# Reshaping a minibinder against a fibronectin type-III domain

One leucine stands out at this site: it lies on a strand of the target and meets the starting minibinder through both its backbone and its side chain. The target is a fibronectin type-III domain-containing protein from an Actinomycetes bacterium, possibly just one domain of it.

Target sequence: MATVLLVAGVHAQAAPALAHSAEAGSRPAPATDVRASRGELGEPRTVVVRWTAPVDADVVPVKEYEIRIKRVKDDRVTSSGLIRVGWRQDSVELLLRRGTKYAFVVVPRTADGYSRRSTLSNAVRSQ

Starting binder, 67 residues: MTEEEVFRVGRFLARKYKDAENIPEEETVEMDGHLYSVQFSYDDDGDLIATVKPKDSSKIYAVYEND

This is the structural model for those sequences.
């Protein structure tokens, strides 16, 4: 009766908390909400990449973020370099090739290795 | 420093290491009184990129040898 509903409720309540605590040694959580925007008006080549730190960063400290730069041309997405920034950052301002379309993946690095990678950001043209 | 100065640092280092057997993970360079932290990576075409961060700026510049 009420016991069955409480058991289901408890399992449902525990599931969100267990998303990041599945096992010791599992890959750390990804950075999220990875977004790119063009720089201010009159700022050629400028792209700003923003992200949110992993939900488990207070338990599995981030050492640094690896920003993977992807060029988007026609129907291809290719690697166009990478940059590593410090763990305190949640954004970076990049000057890239003019008039080129880019998208980004952000990957935290921890003492336990790379976290799961983010999804690819929206694409922006560097202008 | 100016954007042109930063690109000059990047081009210089990209050219220096383009055919090198070993490339440092990071290099600190002083040029015209400014300090730069430079990291290296390759694109999918195999071209070397110098990512230049001037110590006195929050901006990072991705520079190829011919940029």
């Amino acid at each position: 009766m009420a016991t069955v509903l409480l058991v289901a409720g408890v399992h449902a309540q525990a599931a969100p908390a267990l998303a990041h605590s599945a096992e010791a040694g599992s890959r750390p959580a990804p950075a999220t909400d990875v977004r790119a925007s063009r720089g201010e008006l009159g700022e050629p080549r400028t792209v700003v990449v923003r992200w949110t730190a992993p939900v488990d960063a207070d338990v599995v400290p981030v050492k640094e973020y690896e920003i993977r730069i992807k060029r988007v041309k026609d129907d291809r997405v290719t690697s166009s370099g990478l940059i590593r920034v410090g763990w305190r950052q949640d954004s970076v301002e990049l000057l890239l090739r003019r008039g080129t379309k880019y998208a980004f993946v952000v990957v935290p690095r921890t003492a336990d290795g790379y976290s799961r990678r983010s999804t690819l950001s929206n694409a922006v043209r560097s202008q | 420093m100016t954007e042109e100065e930063v690109f000059r640092v990047g081009r210089f280092l990209a050219r220096k290491y383009k055919d090198a057997e070993n490339i440092p993970e990071e290099e600190t360079v002083e040029m015209d009184g400014h300090l730069y932290s430079v990291q290296f990576s390759y694109d999918d075409d195999g071209d070397l990129i110098a990512t230049v961060k001037p110590k006195d700026s929050s901006k990072i510049y991705a520079v190829y040898e011919n940029d």

That leucine is target L95. The binder's fourth strand pairs with the backbone at E93 and L95, while its second strand and the following loop run along target S79 to R84. All structures and outcomes here are computed, with each effect drawn from comparing predicted interfaces rather than from measurement.

## S57->R

Q: Binder S57 sits in a loop with no lasting target contact. Does S57->R retain, exceed or fall short of the starting design's predicted binding?

A: It falls short. The variant cannot be placed reliably on the target, so contacts offer no explanation.

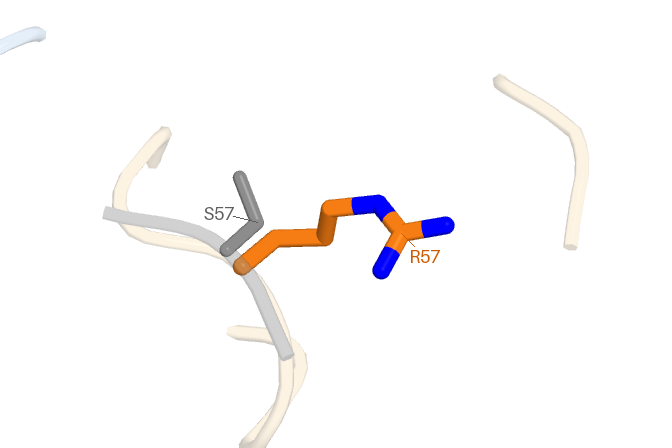
S57->R, with no target residue near enough to draw; close-ups show old side chains gray, new ones orange and target residues blue. In every panel, a dashed line is a polar contact in that particular model; the text goes by what most predictions agree on, which may be fewer bonds.

## A62->L

Q: Binder A62, on the fourth strand, makes a backbone hydrogen bond with target L95. Would A62->L make a poorer binder?

A: No, a far better one is predicted. Leucine keeps that bond and reaches target I69 and L96, probably covering a hydrophobic patch that alanine is too short to fill. The replacement is carried forward.

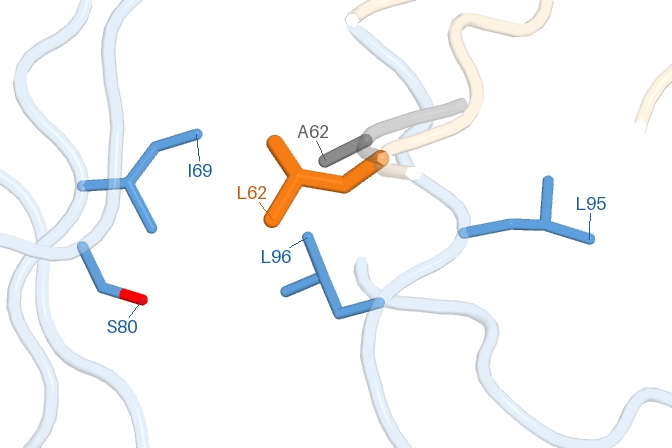
A62->L beside target I69, S80, L95 and L96.

## E5->Q

Q: Binder E5, in the first helix, has no regular partner on the target. Would you expect E5->Q to loosen the hold?

A: No, the predicted hold tightens. Glutamine also stays clear of the target, although binder D45 gains a salt bridge with target R71. Any benefit of removing the charge seems indirect. The replacement joins the best design so far.

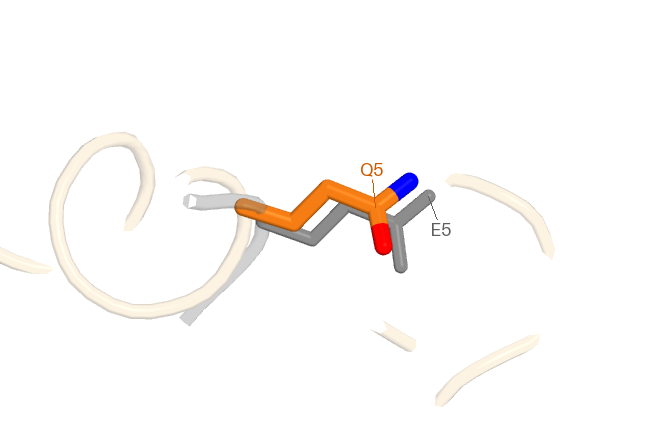
E5->Q, with no target residue close enough to show.

## D43->Q

Q: Binder D43, on the second strand, grazes target R71, S79 and S80. Does D43->Q enhance binding?

A: No, it greatly reduces predicted binding. Glutamine rests against S80 and hydrogen-bonds to it, but binder D45 loses its bridge to R71. A short, acidic side chain may suit this spot near an arginine better.

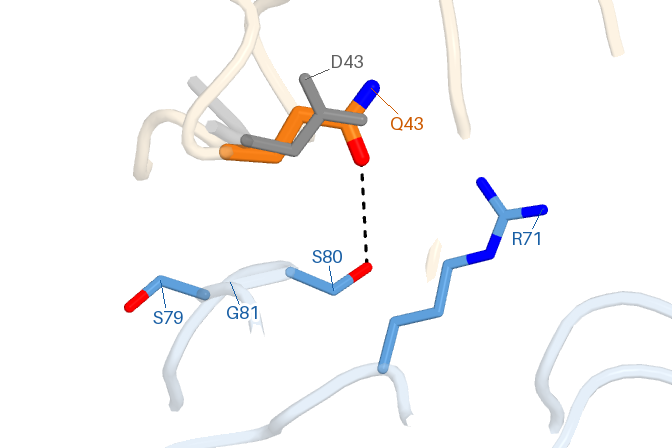
D43->Q with target R71, S79, S80 and G81.

## Y64->N

Q: Binder Y64, in a loop, lies against target R97 and hydrogen-bonds to S80. Would Y64->N be a gain or a loss?

A: A large predicted loss. Asparagine only brushes R97 and loses the S80 bond. It probably lacks the broad face that an aromatic ring offers an arginine.

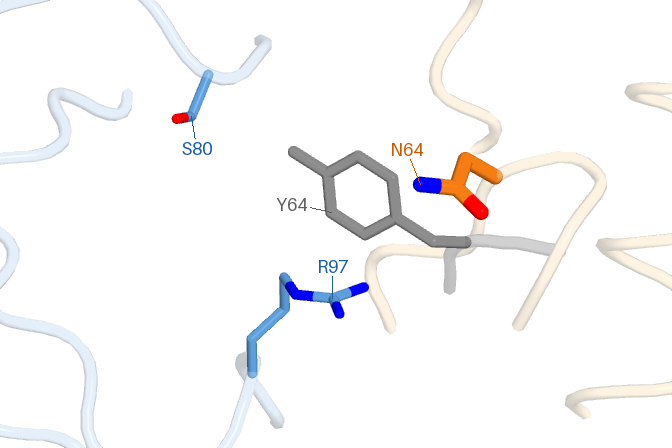
Y64->N near target S80 and R97.

## E26->I

Q: Binder E26, on the first strand, makes no consistent target contact. Does E26->I retain, exceed or fall short of the binding of the best design so far?

A: It roughly retains the predicted binding. Isoleucine finds no partner either, suggesting that this position matters little to the interface. It is not kept.

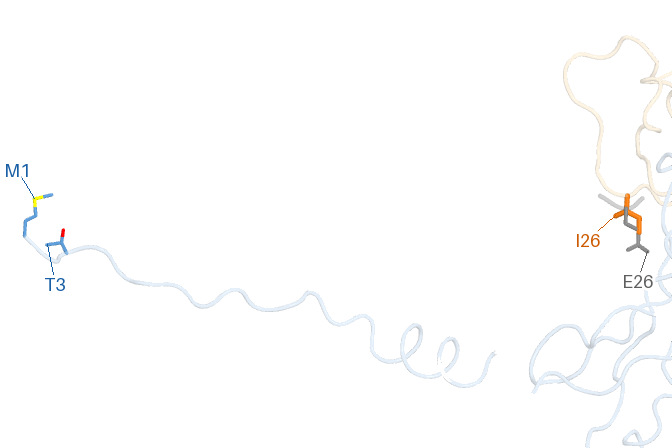
E26->I with target M1 and T3.

## E26->V and Y64->W

Q: Binder E26 is unengaged, while Y64 meets target S80 and R97. Would E26->V with Y64->W make a poorer binder?

A: No, it is predicted to be about as good. Valine stays unengaged, and tryptophan lies against R97 without bonding to S80. The ring therefore seems more important than that bond. Neither replacement is kept.

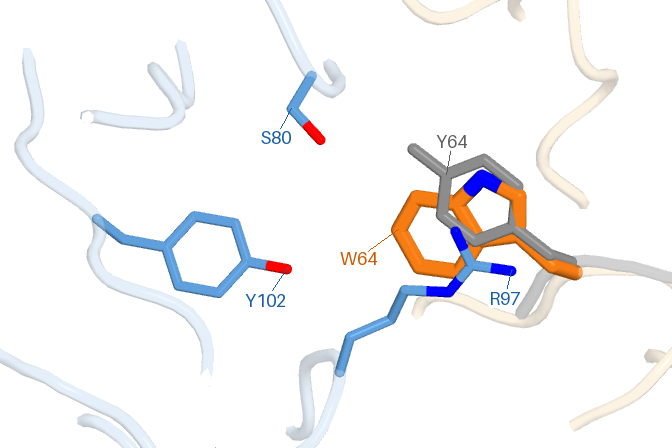
Y64->W among target S80, R97 and Y102.

## E25->W and K59->Y

Q: In the binder's loops, E25 skims target R84, and K59 touches L95 and forms a salt bridge with E93. Would you expect E25->W with K59->Y to loosen the hold?

A: Yes, the predicted hold loosens greatly. No dependable binding arrangement emerges, and the fault cannot be assigned to either bulky newcomer.

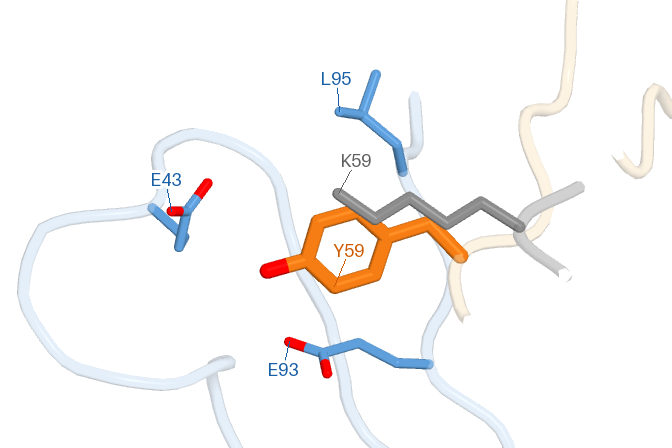
K59->Y near target E43, E93 and L95.

## D43->V and D44->E

Q: Binder D43 lightly contacts target R71, S79 and S80, while loop residue D44 touches T78 and S79 and hydrogen-bonds to the S79 backbone. Does D43->V with D44->E enhance binding?

A: No, predicted binding drops sharply. Valine meets S80 and glutamate meets T78, but the S79 bonds and binder D45's bridge to R71 disappear. Losing the S79 anchor may matter, though either replacement could be responsible.

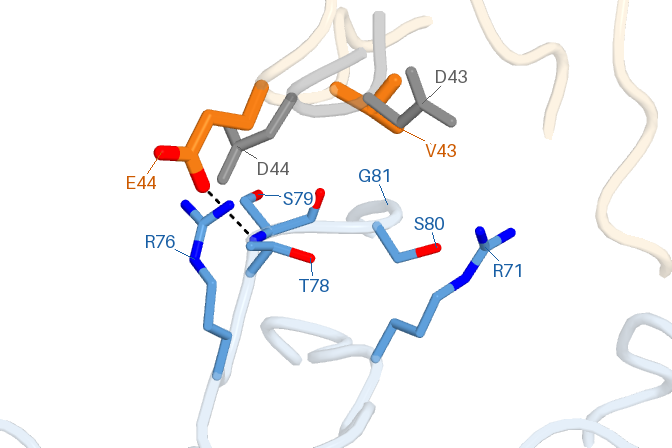
D43->V and D44->E with target R71, T78, S79 and S80.

## D44->E and Y64->F

Q: Binder D44 holds target T78 and S79, and Y64 meets S80 and R97. Would D44->E with Y64->F be a gain or a loss?

A: A large predicted loss, with no trustworthy placement on the target. Suspicion falls on D44->E, shared with the previous variant, but neither replacement is tested alone.

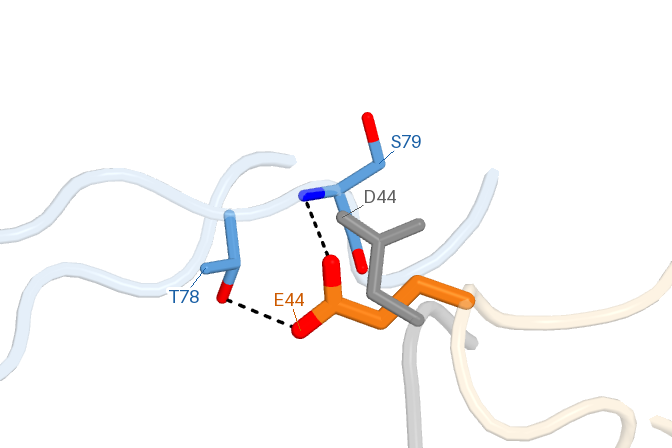
D44->E beside target T78 and S79.

## I49->V and K59->E

Q: Binder I49, on the third strand, brushes target S80 and G81, while K59 contacts E93 and L95. Does I49->V with K59->E retain, exceed or fall short of the binding of the best design so far?

A: It falls far short in the prediction, and its position on the target is uncertain. Glutamate could repel E93, but the smaller valine may also contribute.

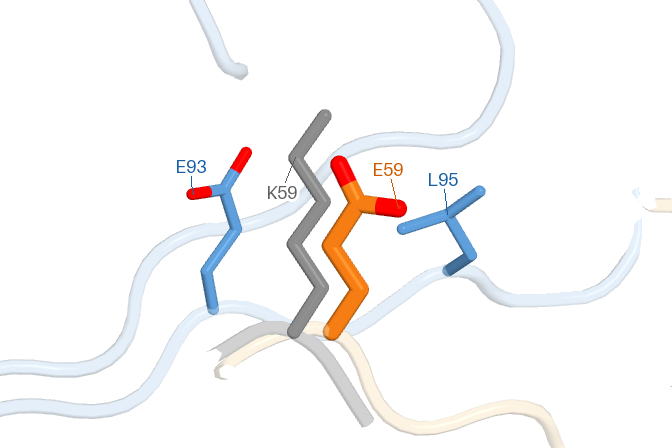
K59->E near target E93 and L95.

## Y64->E

Q: Binder Y64 rests on target R97 and bonds to S80. Would Y64->E make a poorer binder?

A: Yes, a far poorer one is predicted. Glutamate forms a salt bridge with R97, but the binder shifts, its D67 loses its own bridge to R97, and its E25 ends up close to the new negative charge. Charge pairing apparently cannot substitute for the ring.

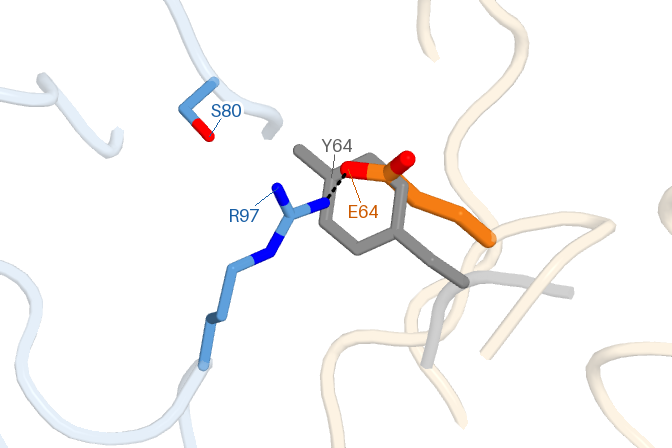
Y64->E with target S80 and R97.

## D43->H

Q: Binder D43 sits at the fringe of target R71, S79 and S80. Would you expect D43->H to loosen the hold?

A: Yes, the modelled hold is much looser. Histidine leans on S80, the binder moves, and its D45 again loses R71. Every variant at this position gives up a small acidic side chain, which may be their common problem.

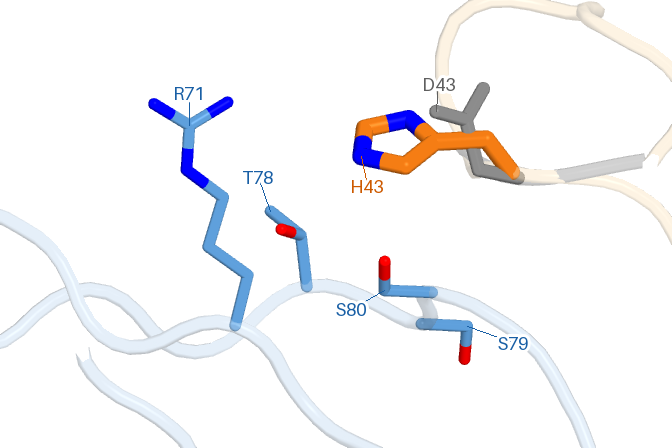
D43->H with target R71, T78, S79 and S80.

## T51->W and S58->K

Q: Binder T51, on the third strand, touches target I83, and loop residue S58 grazes E93. Does T51->W with S58->K enhance binding?

A: Yes, it greatly enhances predicted binding. Tryptophan spans target I69, I83 and L96, while lysine still only grazes E93. Elsewhere, binder E3 gains a salt bridge with target R45, and binder D45 loses its bridge to R71, which is evidently dispensable here. Fuller hydrophobic coverage is a plausible cause, but neither replacement is isolated. Both are carried forward.

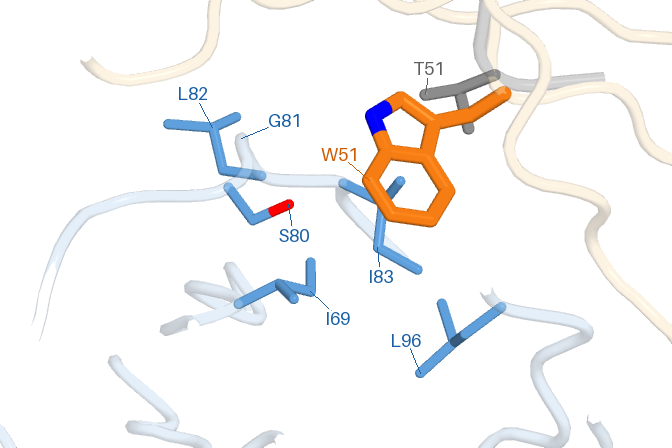
T51->W among target I69, L82, I83 and L96.

## I60->L

Q: Binder I60, on the fourth strand, touches target V92 and pairs with the backbone of E93 and L95. Would I60->L be a gain or a loss?

A: A large predicted loss. Leucine preserves the pairing but contacts I83 instead of V92, and binder K59 loses a hydrogen bond to target T46. Isoleucine, branched next to the backbone, probably fits this strand position better.

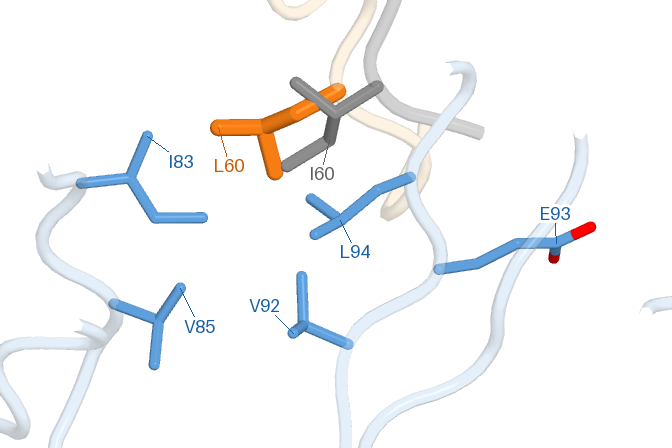
I60->L with target I83, V92, E93 and L94.

## D44->N and K59->G

Q: Binder D44 engages target T78 and S79, while K59 bonds to T46 and touches E93. Does D44->N with K59->G retain, exceed or fall short of the binding of the best design so far?

A: It roughly retains the predicted binding. Asparagine keeps the T78 contact and the backbone pairing with S79, while glycine only skims E93 and L95. Length may matter more than charge at binder position 44, and the lysine appears nonessential. Neither replacement is kept.

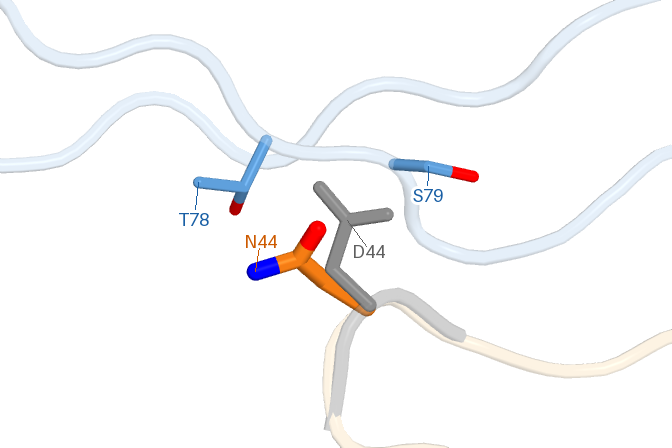
D44->N beside target T78 and S79.

## What this target wants from a binder

The best design overall carries E5->Q, T51->W, S58->K and A62->L. It is predicted to bind far better than the start, with a confidently modelled interface.

Final binder: MTEEQVFRVGRFLARKYKDAENIPEEETVEMDGHLYSVQFSYDDDGDLIAWVKPKDSKKIYLVYEND

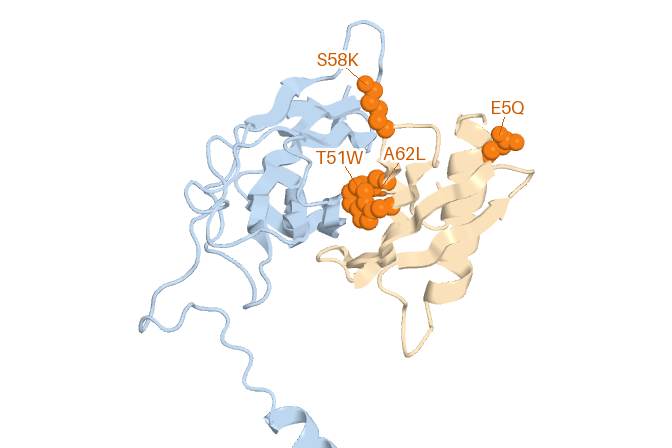
The final complex, with the target pale blue, the binder pale orange and side chains that differ from the start as orange spheres.

The predictions favor a binder anchored to the target's backbone, with binder Q39, S41 and D44 bonding to target R84, L82 and S79, and binder I60 and L62 pairing with target E93 and L95. Between these anchors, they favor hydrophobic bulk over target I69, I83 and L96, supplied by leucine at binder position 62 and probably tryptophan at 51.

Around that core, the preferred binder side chains are isoleucine at 60 against target V92, tyrosine or tryptophan at 64 against target R97, aspartate at 43, and a short aspartate or asparagine at 44. Binder E3, E25 and D67 supply acidic partners for target R45, R84 and R97, while binder position 26 looks tolerant.

The predictions argue against arginine at binder position 57, leucine at 60, asparagine or glutamate at 64, and glutamine or histidine at 43. Glutamate at 44 and tyrosine or glutamate at 59 also call for caution, although they appear only alongside other replacements.